The target is a bacterial DUF1993 domain-containing protein.

Target sequence: MKLSYFELTVPVVTKNLTNLKVIFLKGWDAAQAEGMSETVFLGQRLTEDMFSLSKQIQIATDIAKASPARLCGTDMITLEDNETTVAELVARIDKVIDHLTQYTPEQFEGAAERKIELSYMPGKFQFGKDFLPDFVLPNFFFHCTMAYALIRAQGVEIGKKDFVGSLKLHDKA

Starting nanobody, numbered sequentially: QVQLVESGGALVQPGGSLRLSCAASGFTIGSKAVRWYRQAPGKEREWVAGMNAFGFYASYEDSVKGRFTISRDDARNTVYLQMNSLKPEDTAVYYCNVKDRESYWGQGTQVTVSS

Predicted structure:
Amino acid sequence: MKLSYFELTVPVVTKNLTNLKVIFLKGWDAAQAEGMSETVFLGQRLTEDMFSLSKQIQIATDIAKASPARLCGTDMITLEDNETTVAELVARIDKVIDHLTQYTPEQFEGAAERKIELSYMPGKFQFGKDFLPDFVLPNFFFHCTMAYALIRAQGVEIGKKDFVGSLKLHDKA
Amino acid sequence: QVQLVESGGALVQPGGSLRLSCAASGFTIGSKAVRWYRQAPGKEREWVAGMNAFGFYASYEDSVKGRFTISRDDARNTVYLQMNSLKPEDTAVYYCNVKDRESYWGQGTQVTVSS
Repeated sequence: MKLSYFELTVPVVTKNLTNLKVIFLKGWDAAQAEGMSETVFLGQRLTEDMFSLSKQIQIATDIAKASPARLCGTDMITLEDNETTVAELVARIDKVIDHLTQYTPEQFEGAAERKIELSYMPGKFQFGKDFLPDFVLPNFFFHCTMAYALIRAQGVEIGKKDFVGSLKLHDKA
Repeated sequence: QVQLVESGGALVQPGGSLRLSCAASGFTIGSKAVRWYRQAPGKEREWVAGMNAFGFYASYEDSVKGRFTISRDDARNTVYLQMNSLKPEDTAVYYCNVKDRESYWGQGTQVTVSS
């Protein structure tokens, strides 16, 4: 079986959003135990000119929902960026994961040659074969990693194992 | 041998200012999150201000935002809290906290704001 655009998109973002949800909840549990308000927790940033923890999650979920839809040429769910609580952001993650379950490998036929228009660069497009490795994967992991790092920077006991999560392993014998 | 020692707490009139210091010994504060908490009589300890381990961003509870400023001097191994426009409701014992995987606490310094 060849690696498909489906296999490099849907399972990848689903797994990493699932891992990120666990990390996010560990972060919130620690913040609550130390009396940090929800507003302060969600408002953490690397620096003043970088996005907050809540925005990092919103963008990661936006990329995860939009990428299969653009590669398939299908409609995507609408997400409003109005979350102000941990529970709302968890629900956003769950909604995206649930939406991703409807995709099938067959829907990604033709993805490599599909012209993906970029709304903020009018008159330009990428082919799907470039869109996925150039834009989707680096951008998605950037925001997931930033969310992880902001939580770790508060002294929460998480590491790379929490980010990578389970591996599909086989016995040699 | 690991210690955080707060100082600078005092009695001050409403509208006054204080600067709290927190000196660390036995470990370094670099690459760790630094925080100030406070506890009024009969109340639970509350988070007031913090800087993350990166050291480029400070966060504040709404009730102190614009009046309090947290800072750190990693070379002197010291955390500060500048408190301006003090109100009677700021009366509390103020605690310094430094955290990575372990959490280090001081014994506190009393701040009293009354006329």

All structures and binding outcomes here are computed predictions, not measurements.

## Trial 1: positions 52 and 99

Does the p.Asn52Asp, p.Lys99Asn variant gain or lose predicted affinity? It loses a great deal. In the starting design, Asn52 (CDR2) hydrogen-bonds to the target's Arg45 backbone, and Lys99 (CDR3) forms a salt bridge with its Glu34. The variant cannot be placed reliably. Losing a side-chain donor or a positive charge could each be responsible.

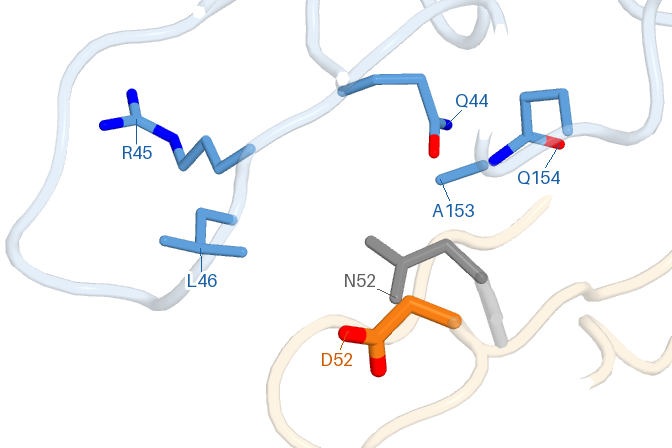
p.Asn52Asp, overlaid on the earlier pose near target Arg45 and Ala153, with the old side chain gray, the new orange and target residues blue. The close-ups each come from a single predicted structure, whose polar contacts are dashed; the discussion ignores those that don't recur across predictions.

## Trial 2: position 59

Does p.Ser59Asp raise, lower or preserve predicted binding? It lowers it. CDR2's Ser59 hydrogen-bonds to target Gln44, whereas aspartate rests against target Val40. A charge beside that hydrophobic residue may be a poor exchange in this setting.

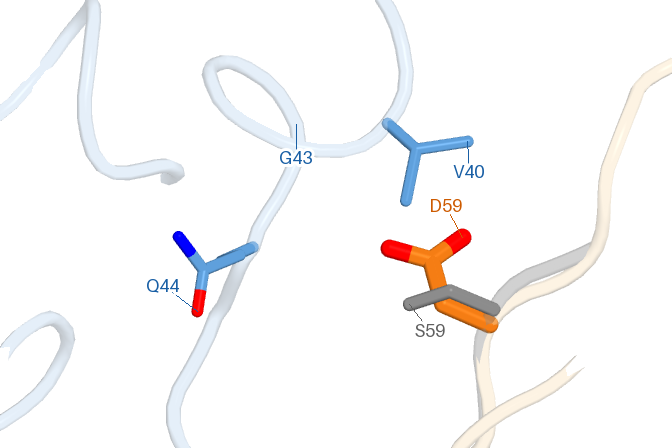
p.Ser59Asp near target Val40 and Gln44.

## Trial 3: position 59

Does p.Ser59Tyr improve complementarity? No, predicted binding is about unchanged. Tyrosine gives up the Gln44 hydrogen bond but lies against target Val40 and Gln44 and bonds to the Arg45 backbone, which binder Asn52 releases. Gains and losses seem to cancel, and serine stays.

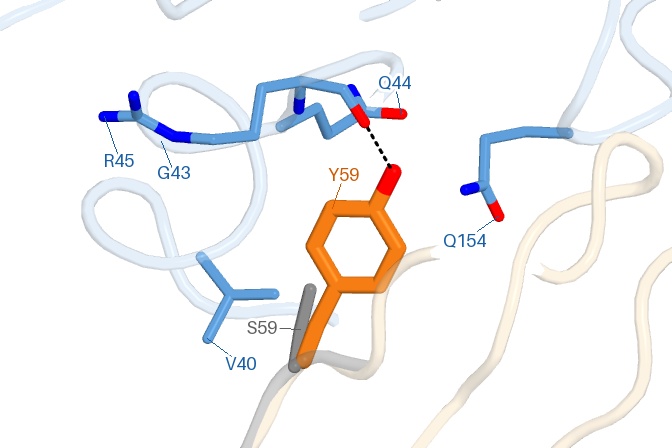
p.Ser59Tyr near target Val40, Gln44 and Arg45.

## Trial 4: position 33

Is p.Ala33Lys harmful or helpful to the modeled complex? Very harmful. CDR1's small Ala33 sits against target Gln154, and with lysine no dependable complex emerges. There is probably too little room for a long, charged side chain.

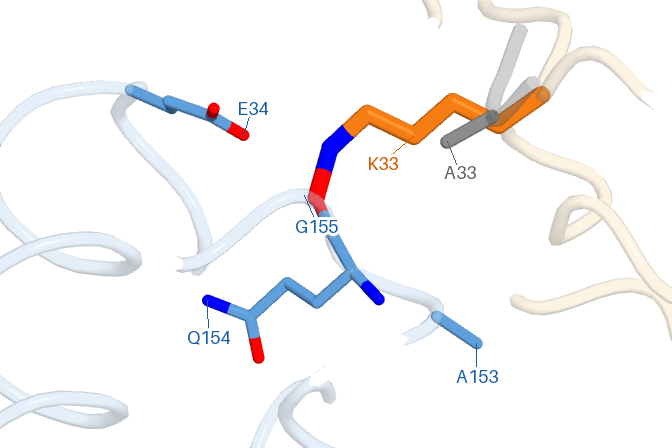
p.Ala33Lys near target Glu34 and Gln154.

## Trial 5: position 35

Is the p.Arg35His variant predicted to hold the target more tightly? Seemingly not; its grip loosens sharply. CDR1's Arg35 makes a salt bridge with target Glu34 and a hydrogen bond to the Gln154 backbone. Histidine, shorter and mostly neutral, presumably cannot span both, and the variant's placement is uncertain.

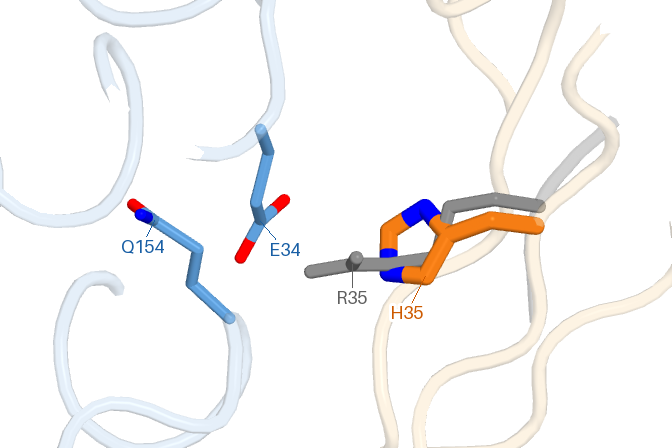
p.Arg35His near target Glu34 and Gln154.

## Trial 6: position 57

Does the p.Tyr57Gln variant gain or lose predicted affinity? It loses affinity. CDR2's Tyr57 covers target Gln44, Arg45, Thr47 and Glu48. Glutamine adds a hydrogen bond to the Glu48 backbone but leaves Gln44, which also loses its bond to binder Ser59. This loop may prefer a more hydrophobic partner.

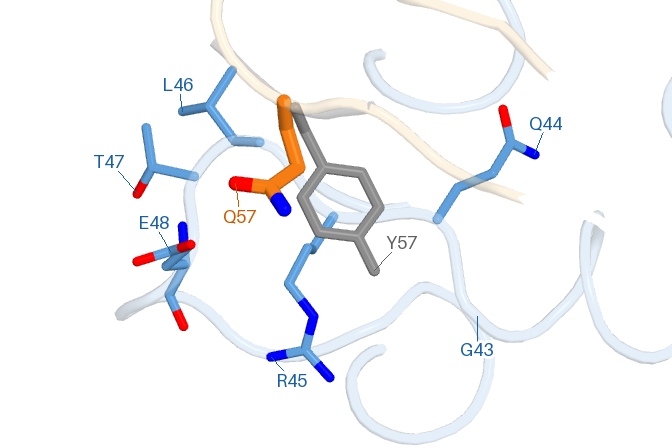
p.Tyr57Gln along target Gln44 to Glu48.

## Trial 7: positions 54 and 59

Do p.Phe54Asp and p.Ser59Val raise, lower or preserve predicted binding? They lower it greatly, leaving no trustworthy arrangement. CDR2's Phe54 normally nestles against target Leu46, Ala149 and Ala153, a nonpolar patch likely to reject aspartate. Valine also cannot make Ser59's hydrogen bond, so the blame cannot be divided.

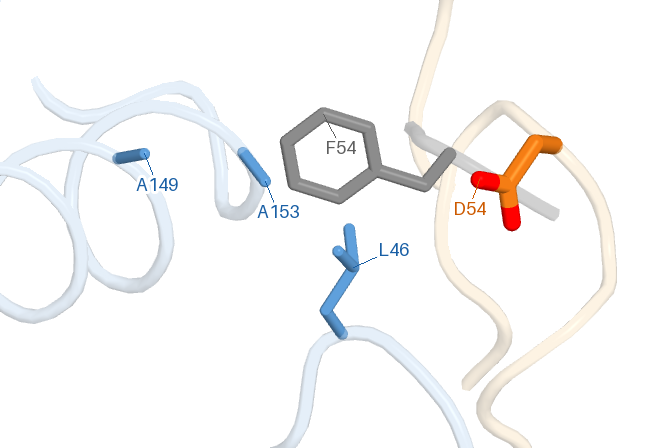
p.Phe54Asp, overlaid on the earlier pose near target Leu46, Ala149 and Ala153.

## Trial 8: positions 52 and 57

Do p.Asn52His and p.Tyr57Pro improve complementarity? No, predicted binding is far worse, with no reliable placement. Binder Asn52 and Tyr57 both engage the target loop around Arg45. Histidine may crowd it, while proline removes the aromatic surface and may distort CDR2.

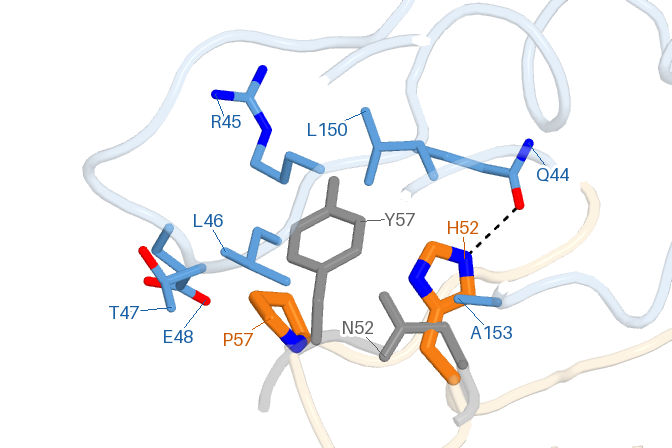
p.Asn52His and p.Tyr57Pro near target Gln44 to Glu48 and Ala153.

## Trial 9: positions 57 and 59

Is p.Tyr57Met with p.Ser59Asp harmful or helpful to the modeled complex? Neither; it is roughly neutral and is not kept. Methionine retains only target Thr47 and Glu48, and aspartate merely grazes Val40 and Gln44. Binder Phe56 gains contact with target Leu46, and binder Glu61 bonds to the Ser37 backbone. Since p.Ser59Asp alone does worse, methionine apparently offsets it, perhaps through these shifts.

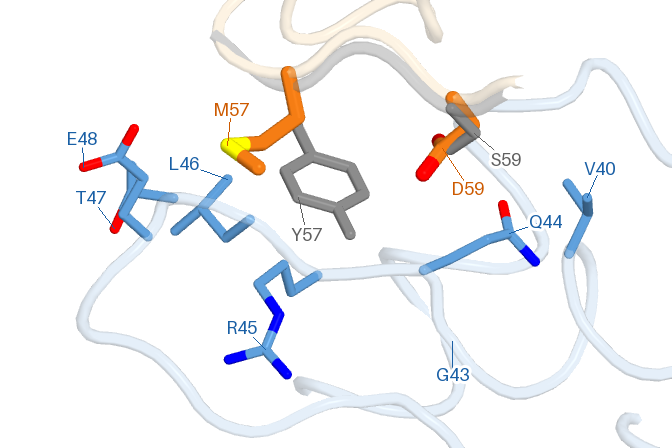
p.Tyr57Met and p.Ser59Asp near target Val40, Gln44, Thr47 and Glu48.

## Trial 10: position 103

Is the p.Ser103Arg variant predicted to hold the target more tightly? Seemingly yes, and it becomes the current lead. CDR3's Ser103 has no lasting contact, whereas arginine reaches target Glu34, and framework Trp47 gains a hydrogen bond to that glutamate. Binder Arg101 also moves away from the like-charged target Arg152. Both shifts plausibly improve the electrostatics.

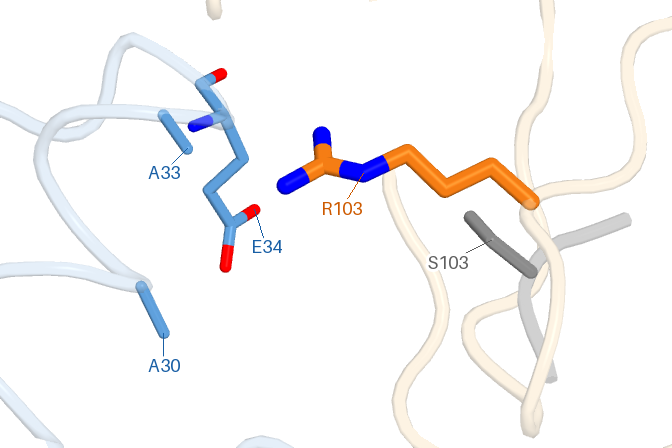
p.Ser103Arg near target Ala30, Ala33 and Glu34.

## Trial 11: position 101

Does the p.Arg101Ile variant gain or lose predicted affinity? Neither; it roughly matches the current lead, which stays. CDR3's Arg101 only brushes target Glu157, and isoleucine makes no lasting contact, suggesting that this arginine contributes little. Binder Arg103 also leaves target Glu34 without evident cost.

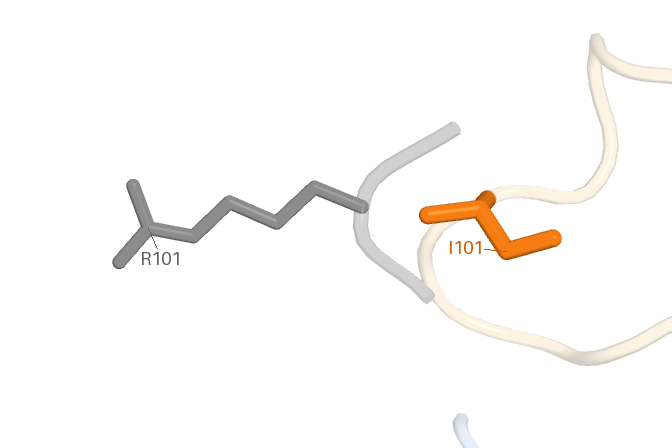
p.Arg101Ile, with the old binder overlaid on the new pose and no target residue near enough to draw.

## Trial 12: positions 56 and 101

Do p.Phe56Leu and p.Arg101Phe raise, lower or preserve predicted binding? They raise it, and both enter the current lead. In CDR2, Leu56 keeps target Thr47 and adds Leu46. Phe101 lies against target Arg152, Val156 and Glu157, while binder Lys99 gains a bond to the Gln154 backbone. Better nonpolar contact may explain the gain, though neither substitution is tested alone.

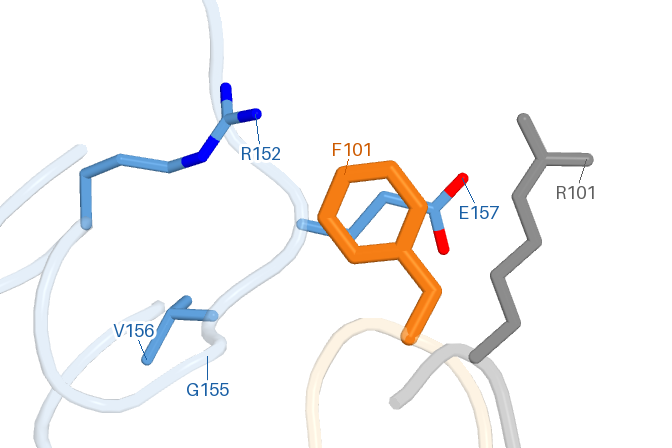
p.Arg101Phe near target Arg152, Val156 and Glu157.

## Trial 13: position 57

Does p.Tyr57Lys improve complementarity? No, predicted binding is far worse. Lysine forms a salt bridge with target Glu48 but gives up tyrosine's contacts with Gln44 and Thr47 and its hydrogen bond to the Gly43 backbone. Binder Ala33 and Arg35 also lose contacts with target Gln154. As with glutamine, a new polar interaction seems unable to replace hydrophobic bulk.

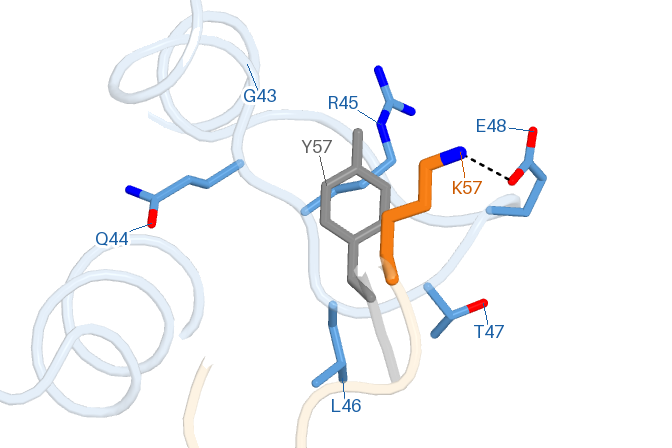
p.Tyr57Lys along target Gly43 to Glu48.

## Trial 14: positions 35 and 53

Is p.Arg35Gln with p.Ala53Trp harmful or helpful to the modeled complex? Very harmful, and no credible arrangement is found. Glutamine cannot form Arg35's salt bridge with target Glu34. CDR2's Ala53 bonds backbone to backbone with target Ala153, a close approach that tryptophan could obstruct. Either might be enough.

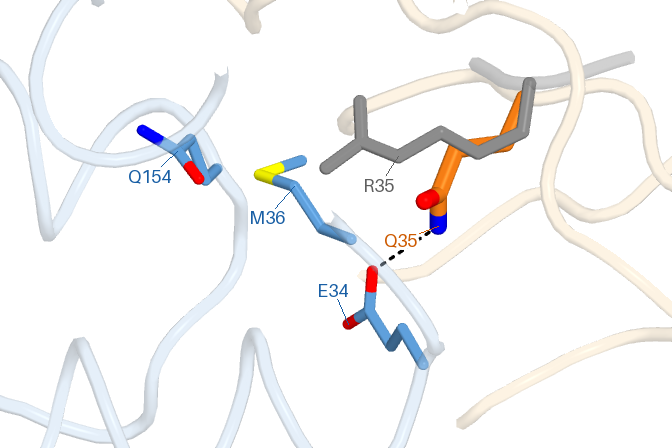
p.Arg35Gln near target Glu34, Met36 and Gln154.

## Trial 15: positions 34 and 100

Is the p.Val34Thr, p.Asp100Asn variant predicted to hold the target more tightly? Seemingly yes, and both join the current lead. CDR1 position 34 has no lasting contact before or after, and CDR3 position 100 still only skims target Gly155. Binder Arg35 fits closer to target Glu34 and Asn52 gains a bond to the Leu46 backbone, but Phe101 leaves Val156 and Glu157. The contacts do not clearly explain the gain.

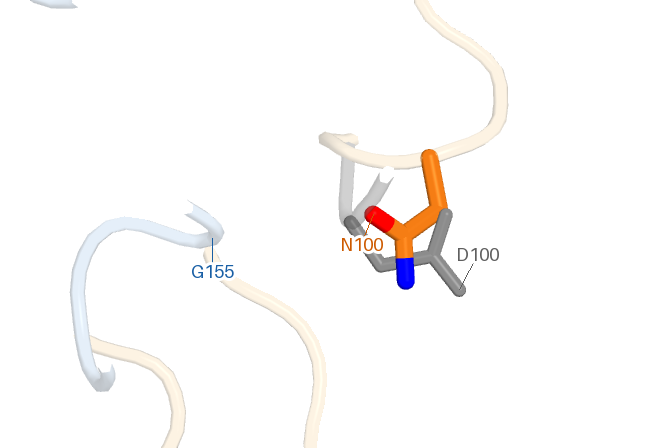
p.Asp100Asn near target Gly155.

## What does this target want?

The best design carries p.Val34Thr, p.Phe56Leu, p.Asp100Asn, p.Arg101Phe and p.Ser103Arg, and is predicted to bind far better than the start.

Its sequence: QVQLVESGGALVQPGGSLRLSCAASGFTIGSKATRWYRQAPGKEREWVAGMNAFGLYASYEDSVKGRFTISRDDARNTVYLQMNSLKPEDTAVYYCNVKNFERYWGQGTQVTVSS

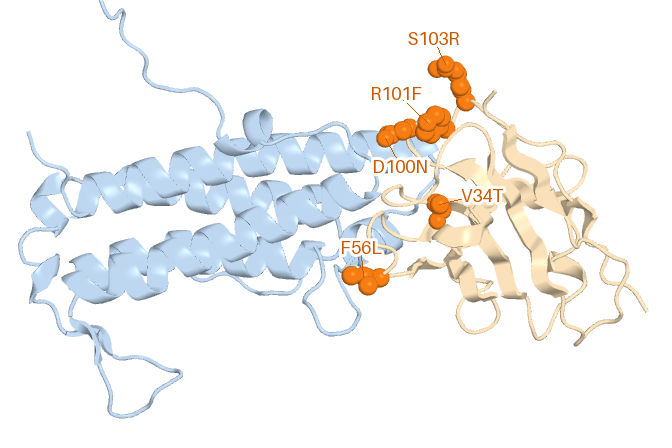
The final complex, with the target pale blue, the binder pale orange and changed side chains as orange spheres.

The predictions favor surrounding target Glu34 with long, positive side chains at binder positions 35 and 99, supported by framework Tyr37 and Trp47. They favor small residues at 33 and 53, facing target Gln154 and Ala153, and a hydrophobic one at 54, against Leu46 and Ala153. Along the target's Gly43 to Glu48 stretch, they favor Asn52 for backbone hydrogen bonds, Leu56, a large hydrophobic residue such as Tyr57, and serine or tyrosine at 59. Phe101 and Arg103 arrive with predicted gains, although neither is a main contact in the final model.

The predictions disfavor replacing Arg35, putting lysine at 33, putting glutamine or lysine at 57, and adding aspartate alone at 59. Caution about changing 52, 53, 54 and 99 rests only on paired substitutions.